Side-chain replacements in a minibinder for a Calditrichota response regulator

The starting design is a helical minibinder of 66 residues: MRRRLTPEQRRQVRQLRRILRELPGGSVPEIARGLARAAGVDFDDLDDDIKKDYVKLYADLKALMQ

Its target is a response regulator from Calditrichota, or possibly one domain of it: MSKVNMAKILIIDDVEVARNTMKRMLERKGHTILEAENGKKGIKIVEQEDLNLVITDIIMPDMEGIETIRKLVKMKPGLPIIAVTASTDSPYLQMALKFGAVCGLFKPFKQAELLNVVEKALNHK

Predicted structure:
């Protein structure tokens, strides 16, 4: 059974239209998408659901994105996390990777870029 | 308009105003492209039905500005 074909993925992003765009792109590949508008709601979903992947924007109001990654890694050490950032060459991406994100995605991104990092993350051990 | 907007709507209206200043006389697809870029997504690569979400966003935000 391949987890690449049917994964349960949480998207954490405070911009509704961006979340919906990612959701629609990923649902077309057969994934089940859960959504959270902030880190606190995302953490609750991770507590309640067996997820295969988290995609979280680290550029959110407050310092919430990095703290969310730290908490998720503590809660679910094997759960892959993709960090999304709007900054080029951002120390925030380096910090997210240091705290356990498996890879990053820069905004603005193309559909192919999103699908590629998701496939890589789902095959990450 | 400002009194009734959520923080996200305020940000989006500000972004739309900036896009409109940068693209005077801009077509609906050109404005929608700007909105998608502001949301972090490359518009030209999107499937047509997803592009329509940004066209609808433009229409919705215009209504909020009035």
């Amino acid at each position: 059974m391949s987890k690449v074909n049917m994964a349960k993925i949480l998207i954490i992003d405070d911009v509704e239209v961006a979340r919906n765009t990612m959701k629609r792109m990923l649902e077309r590949k057969g994934h089940t998408i859960l959504e959270a508008e902030n880190g606190k709601k995302g953490i609750k979903i991770v507590e309640q659901e067996d997820l295969n992947l988290v995609i979280t924007d680290i550029i959110m109001p407050d310092m919430e994105g990095i703290e969310t990654i730290r908490k998720l890694v503590k809660m679910k050490p094997g759960l892959p996390i993709i960090a999304v950032t709007a900054s080029t060459d951002s120390p925030y991406l380096q910090m997210a990777l240091k705290f356990g994100a498996v890879c990053g995605l820069f905004k603005p991104f193309k559909q192919a870029e999103l699908l590629n990092v998701v496939e890589k993350a789902l095959n990450h051990k | 308009m400002r009194r009734r907007l959520t923080p996200e709507q305020r940000r989006q209206v500000r972004q739309l105003r900036r896009i409109l200043r940068e693209l005077p006389g801009g077509s609906v697809p050109e404005i929608a492209r700007g909105l998608a870029r502001a949301a972090g997504v490359d518009f030209d690569d999107l499937d047509d039905d997803i592009k329509k979400d940004y066209v609808k966003l433009y229409a919705d935000l215009k209504a909020l500005m009035q």

In a binder loop, G40 and D42 form backbone hydrogen bonds with target F109. Along the binder's third helix, D49 and D53 pair with target R24, Y54 hydrogen-bonds to target T21, and Y54 and L57 rest on target V17. The first helix reaches target E16.

All structures and binding changes here are computed, not measured. Each mutant is made from the parent sequence, the best design so far.

1. Do D45Q and I50E together make a stronger binder, a weaker binder or no change? Loop residue D45 touches target K110 and hydrogen-bonds to the Q111 backbone, while I50, in the third helix, lies against target R24 and R28. A much weaker binder is predicted, and the parent sequence stays. The mutant cannot be placed reliably, so its contacts offer no explanation.

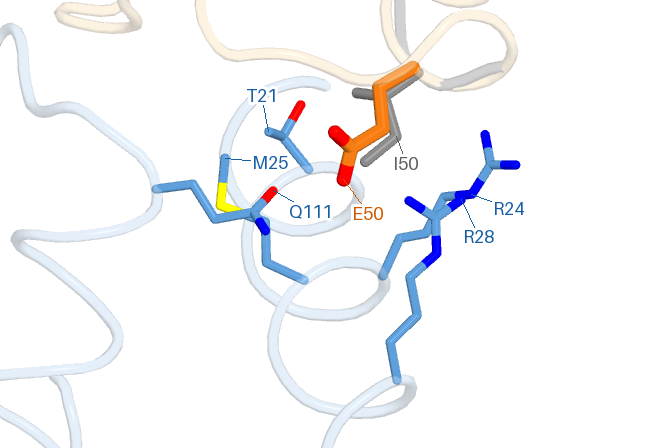
I50E overlaid on the earlier pose near target R24 and R28, with the old side chain gray, the new one orange and target residues blue. Dashes in these pictures mark polar contacts in a single prediction; the description keeps to bonds found in a majority of the models.

2. Does V41F, at a loop residue touching target T21 and F109, favour binding or disfavour it? It greatly favours predicted binding and enters the parent sequence. F41 contacts target A18, T21, M22, M25 and F109. The ring probably fills this largely nonpolar patch better than valine, outweighing the contacts that binder D42 and I50 lose.

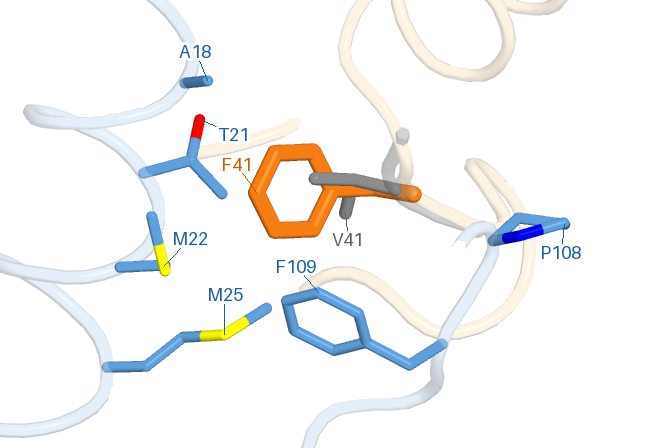
V41F among target A18, T21, M22, M25 and F109.

3. Is R37Y, at a second-helix residue that grazes target P108, expected to keep, gain or lose binding? It is expected to keep it, and is not carried forward. Tyrosine settles against the proline, as aromatic rings often do, but apparently adds little.

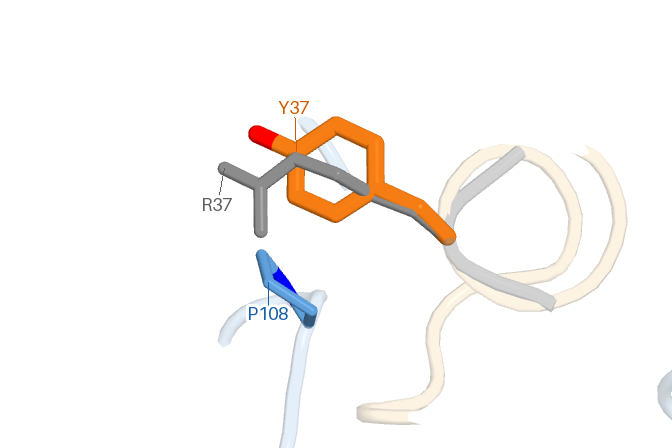
R37Y beside target P108.

4. Which binds more tightly, the F41L, D45E mutant or the parent sequence, where F41 fills the patch around target M22 and D45 meets target K110 and Q111? The parent sequence does, by a wide computed margin, and stays. No dependable pose emerges for the mutant. Losing the ring is a plausible cause, though the two replacements are not separated.

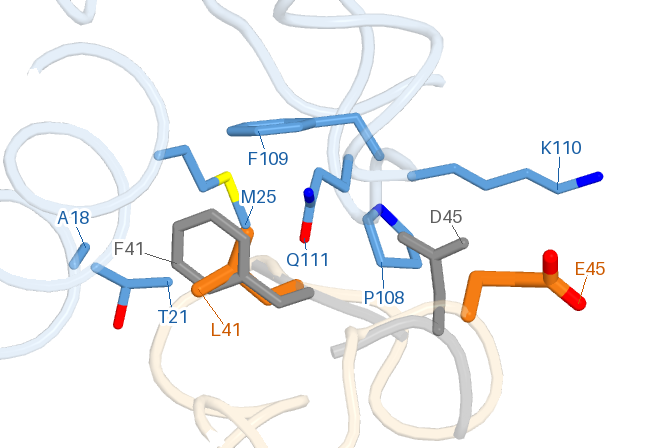
F41L and D45E with target M25, F109, K110 and Q111.

5. Is binding stronger, weaker or unchanged with E8R and A39E? E8, in the first helix, hydrogen-bonds to the backbone of target E16 despite their like charges, and A39, in the second, skims target V17, A18 and K107. It is modelled as far weaker, and both are dropped. R8 moves onto target D14 and V15, E39 also meets V15, and binder L57 leaves target V17. The lost hydrogen bond or crowding at position 39 could be responsible.

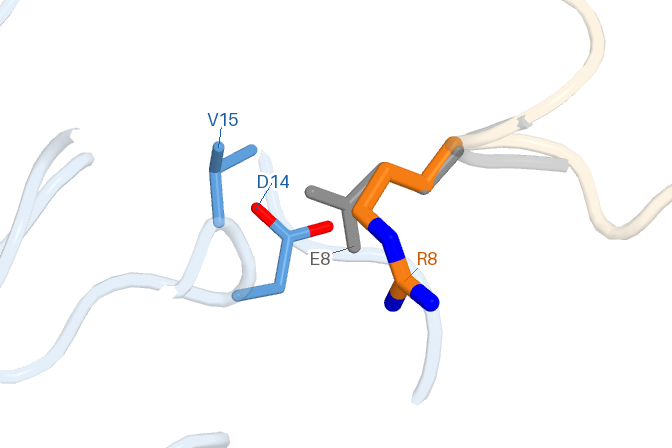
E8R near target D14 and V15, with the old binder overlaid on the new pose.

6. Does Q12F, at a first-helix residue just reaching target V17, help binding or hinder it? Neither, the prediction suggests, so Q12 stays. Phenylalanine lies against target V15 and V17, and the contacts do not explain why this nonpolar match brings no gain.

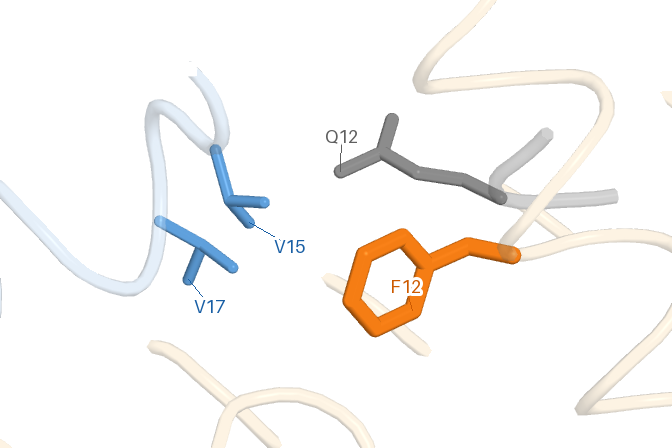
Q12F beside target V15 and V17.

7. Would binding be kept, gained or lost with E8F and Q12R, which replace the hydrogen-bond partner of target E16 and a light contact with target V17? A loss is predicted, and the parent sequence stands. F8 only brushes target D14, and R12 target V15 and V17. Phenylalanine's side chain cannot supply the hydrogen bond, which may matter, although R12 could contribute.

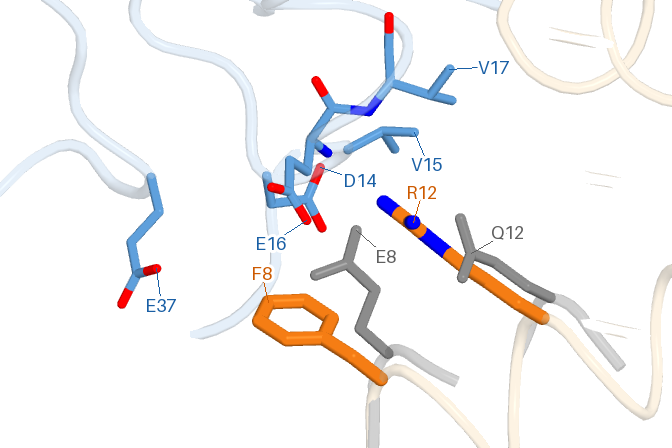
E8F and Q12R with target D14, V15, E16 and V17.

8. Which holds the target more tightly, D45Y or the parent sequence, with D45 against target K110 and bonded to the Q111 backbone? They look equivalent in the model, so D45 stays. Tyrosine keeps the lysine contact but loses the bond. Binder D42 and D47 gain backbone hydrogen bonds while D53 loses its bond to target N20, so the changes may cancel.

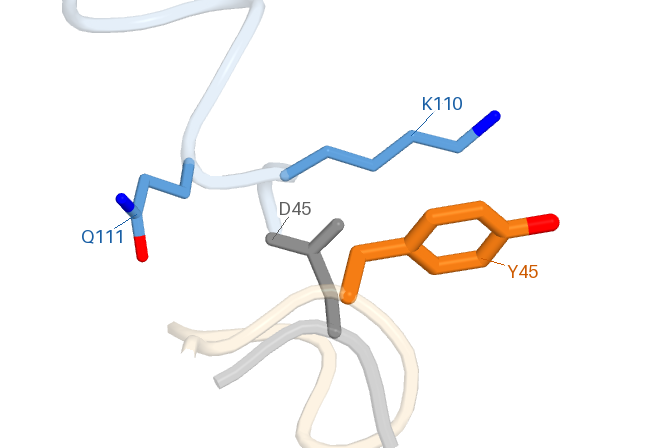
D45Y beside target K110 and Q111.

9. Where do D47Y and D49N together belong: stronger, weaker or no change? Loop residue D47 forms a salt bridge with target R28, and D49 with both R24 and R28. Predicted binding is much weaker, and neither is kept. The mutant has no trustworthy pose, but removing two acids opposite these arginines probably costs electrostatic attraction.

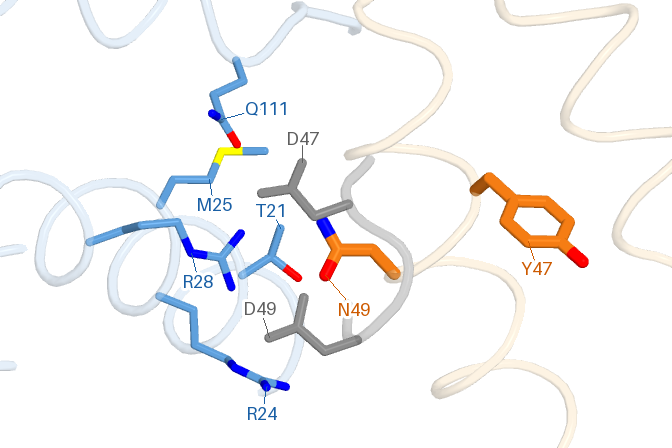
D47Y and D49N overlaid on the earlier pose near target R24 and R28.

10. Is binding favoured or disfavoured by I50L, where isoleucine now rests on target T21 and R24? Neither, as computed, and the parent sequence is unchanged. Leucine touches target R24, M25 and R28, while binder D47 stops packing against that last arginine. This looks like an even trade.

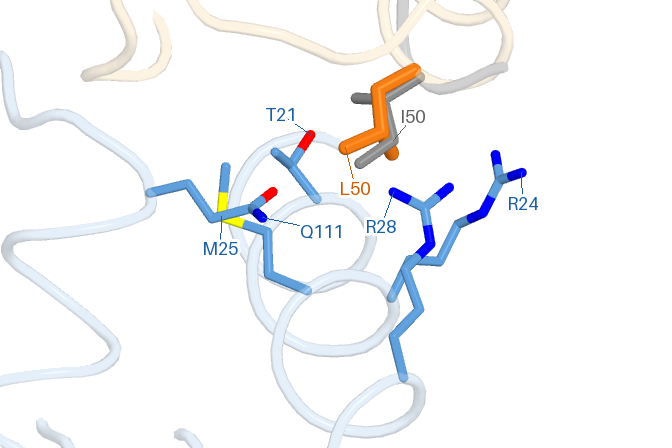
I50L among target T21, R24, M25 and R28.

11. Should we expect the D42W, D47E mutant to keep, gain or lose binding? D42 now only skirts target P108, F109 and K110, while D47 pairs with target R28. A gain is expected, and both join the parent sequence. W42 lies across those target loop residues and hydrogen-bonds to the P108 backbone, while E47 touches target R28 without a salt bridge. The broad tryptophan ring is a plausible contributor, but it is not tested alone.

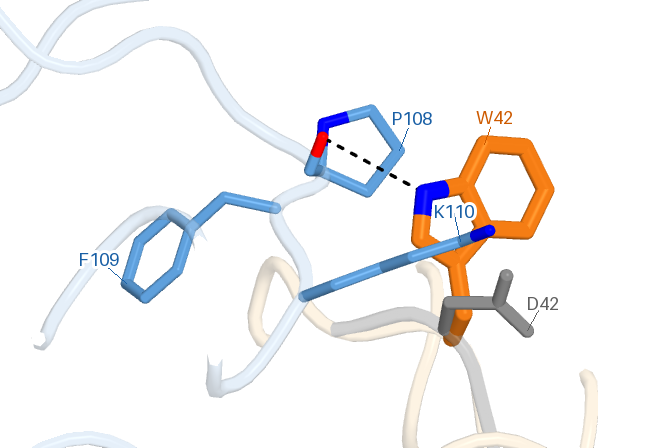
D42W with target P108, F109 and K110.

12. Which is the tighter binder, the E47D, D49R mutant or the parent sequence, where E47 touches target R28 and D49 bridges to target R24 and R28? They are predicted to be about equal, so the parent sequence stays. D47 regains its salt bridge, while R49 hardly reaches target R24. The restored pairing may offset those lost.

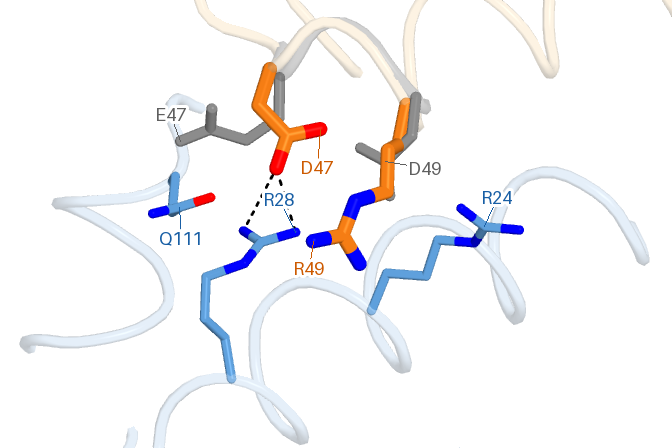
E47D and D49R near target R24 and R28.

13. Do E8Y and I50D strengthen binding, weaken it or leave it alone? E8 touches target V15 and bonds to the E16 backbone, while I50 sits on target T21 and R24. They strengthen modelled binding, and both are carried forward. Y8 keeps both contacts without a negative charge beside target E16, and D50 takes over binder D49's salt bridges to target R24 and R28. Less repulsion, a better-placed acid or both could explain the gain.

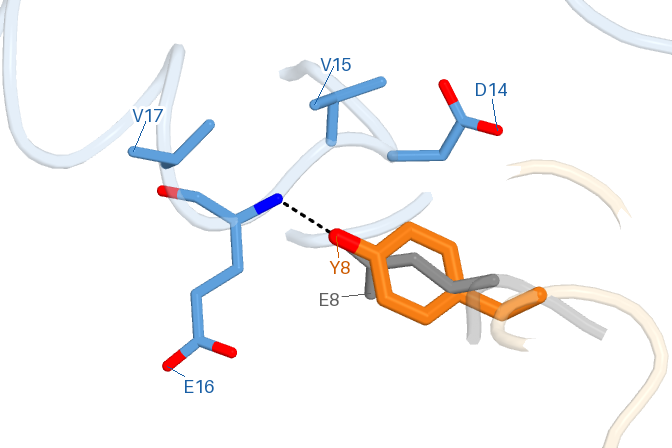
E8Y with target D14, V15, E16 and V17.

14. Does E47Q, at the loop residue leaning on target R28, work for binding or against it? Neither, by the calculation, and E47 remains. Glutamine makes the same contact, suggesting that charge here matters little while binder D50 pairs with that arginine.

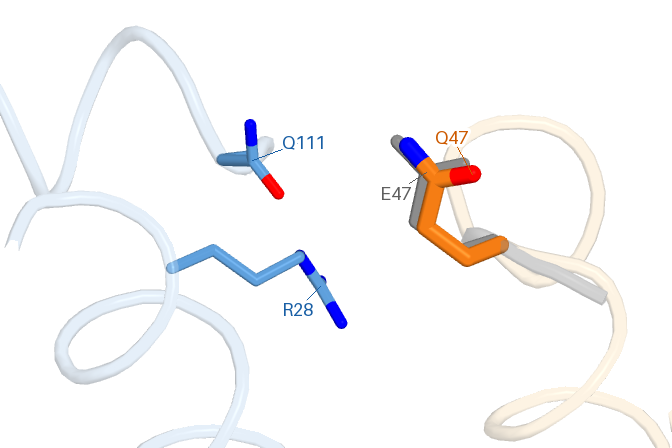
E47Q beside target R28 and Q111.

15. Is the Q12D, D50E mutant likely to keep, gain or lose binding? Q12 now has no lasting target contact, while D50 pairs with target R24 and R28. It is predicted to lose binding and is set aside. E50 keeps only the R28 salt bridge, with binder D49 picking up target R24. D12 grazes target V15, and binder Y8 loses its hydrogen bond. The longer acid may fit less well, or D12 may unsettle the first helix.

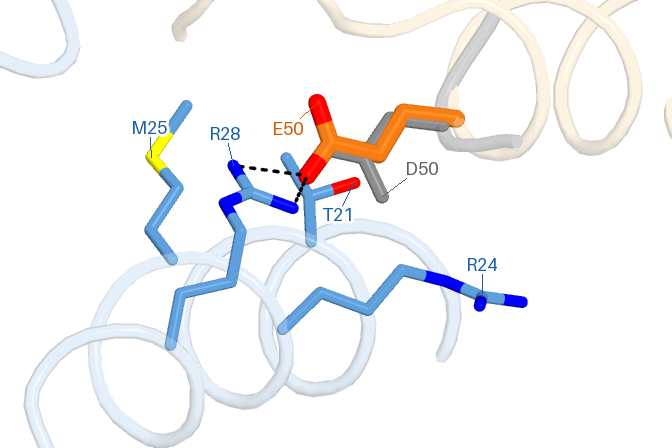
D50E among target T21, R24, M25 and R28.

16. Which binds better, A39L or the parent sequence, whose alanine lightly touches target V17, A18 and K107? The parent sequence does, in the prediction, and is retained. L39 meets target V15, but binder Y8 loses its hold on target V15 and E16, and binder R11 its salt bridge to target D14. The extra bulk appears to displace the first helix.

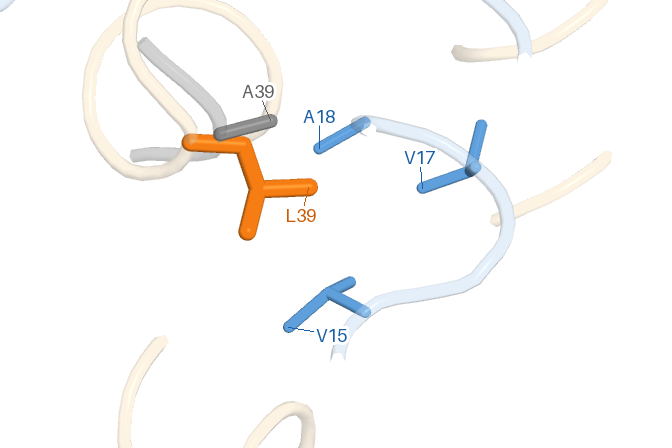
A39L near target V15, V17 and A18.

17. Does L46F, at a loop residue only brushing target T21 and M25, give a stronger binder, a weaker one or no change? A far weaker one is computed, so L46 stays. F46 makes no consistent target contact. So little lost contact hardly explains the drop, but leucine may help shape the binding loop.

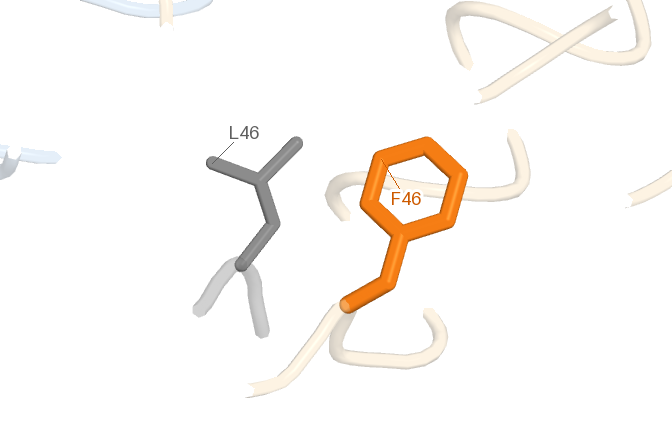
L46F, with the old binder overlaid on the new pose.

18. Do Y8T and A39L favour binding or disfavour it? Y8 holds target V15 and the E16 backbone, while A39 sits near target V17, A18 and K107. They disfavour predicted binding and are not kept. T8 shifts to target E37, and L39 meets target V15. Binder Q12 takes over the tyrosine's contacts, but R11 again loses target D14. Since A39L alone also scores worse, threonine's own effect is unclear.

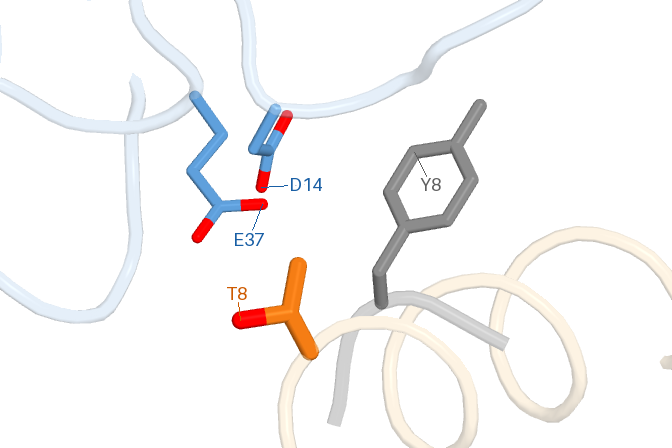
Y8T near target D14 and E37, with the old binder overlaid on the new pose.

The best design overall carries E8Y, V41F, D42W, D47E and I50D, has a confidently modelled interface and is predicted to bind far better than the start: MRRRLTPYQRRQVRQLRRILRELPGGSVPEIARGLARAAGFWFDDLEDDDKKDYVKLYADLKALMQ

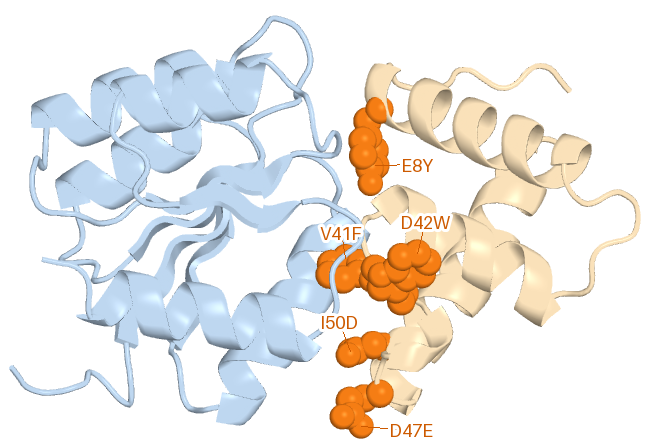
The final complex, with the target pale blue, the binder pale orange and side chains that differ from the start as orange spheres.

What does this target want from a binder? The predictions most clearly favour phenylalanine at binder position 41, against target A18, T21, M22, M25 and F109. With less certainty, because each arrives with a second replacement, they favour tryptophan at 42 along target P108 to K110, an uncharged hydrogen-bonding ring at 8 beside target V15 and E16, and a short acid at 50 facing target R24 and R28. Binder R11, G40, D53, Y54 and L57 also support the modelled interface, though none is varied.

The predictions favour keeping binder A39 small and L46 as leucine. They argue against removing the acids at 47 and 49 together, at least while position 50 is nonpolar, and show no benefit from extra aromatic rings at 12, 37 or 45.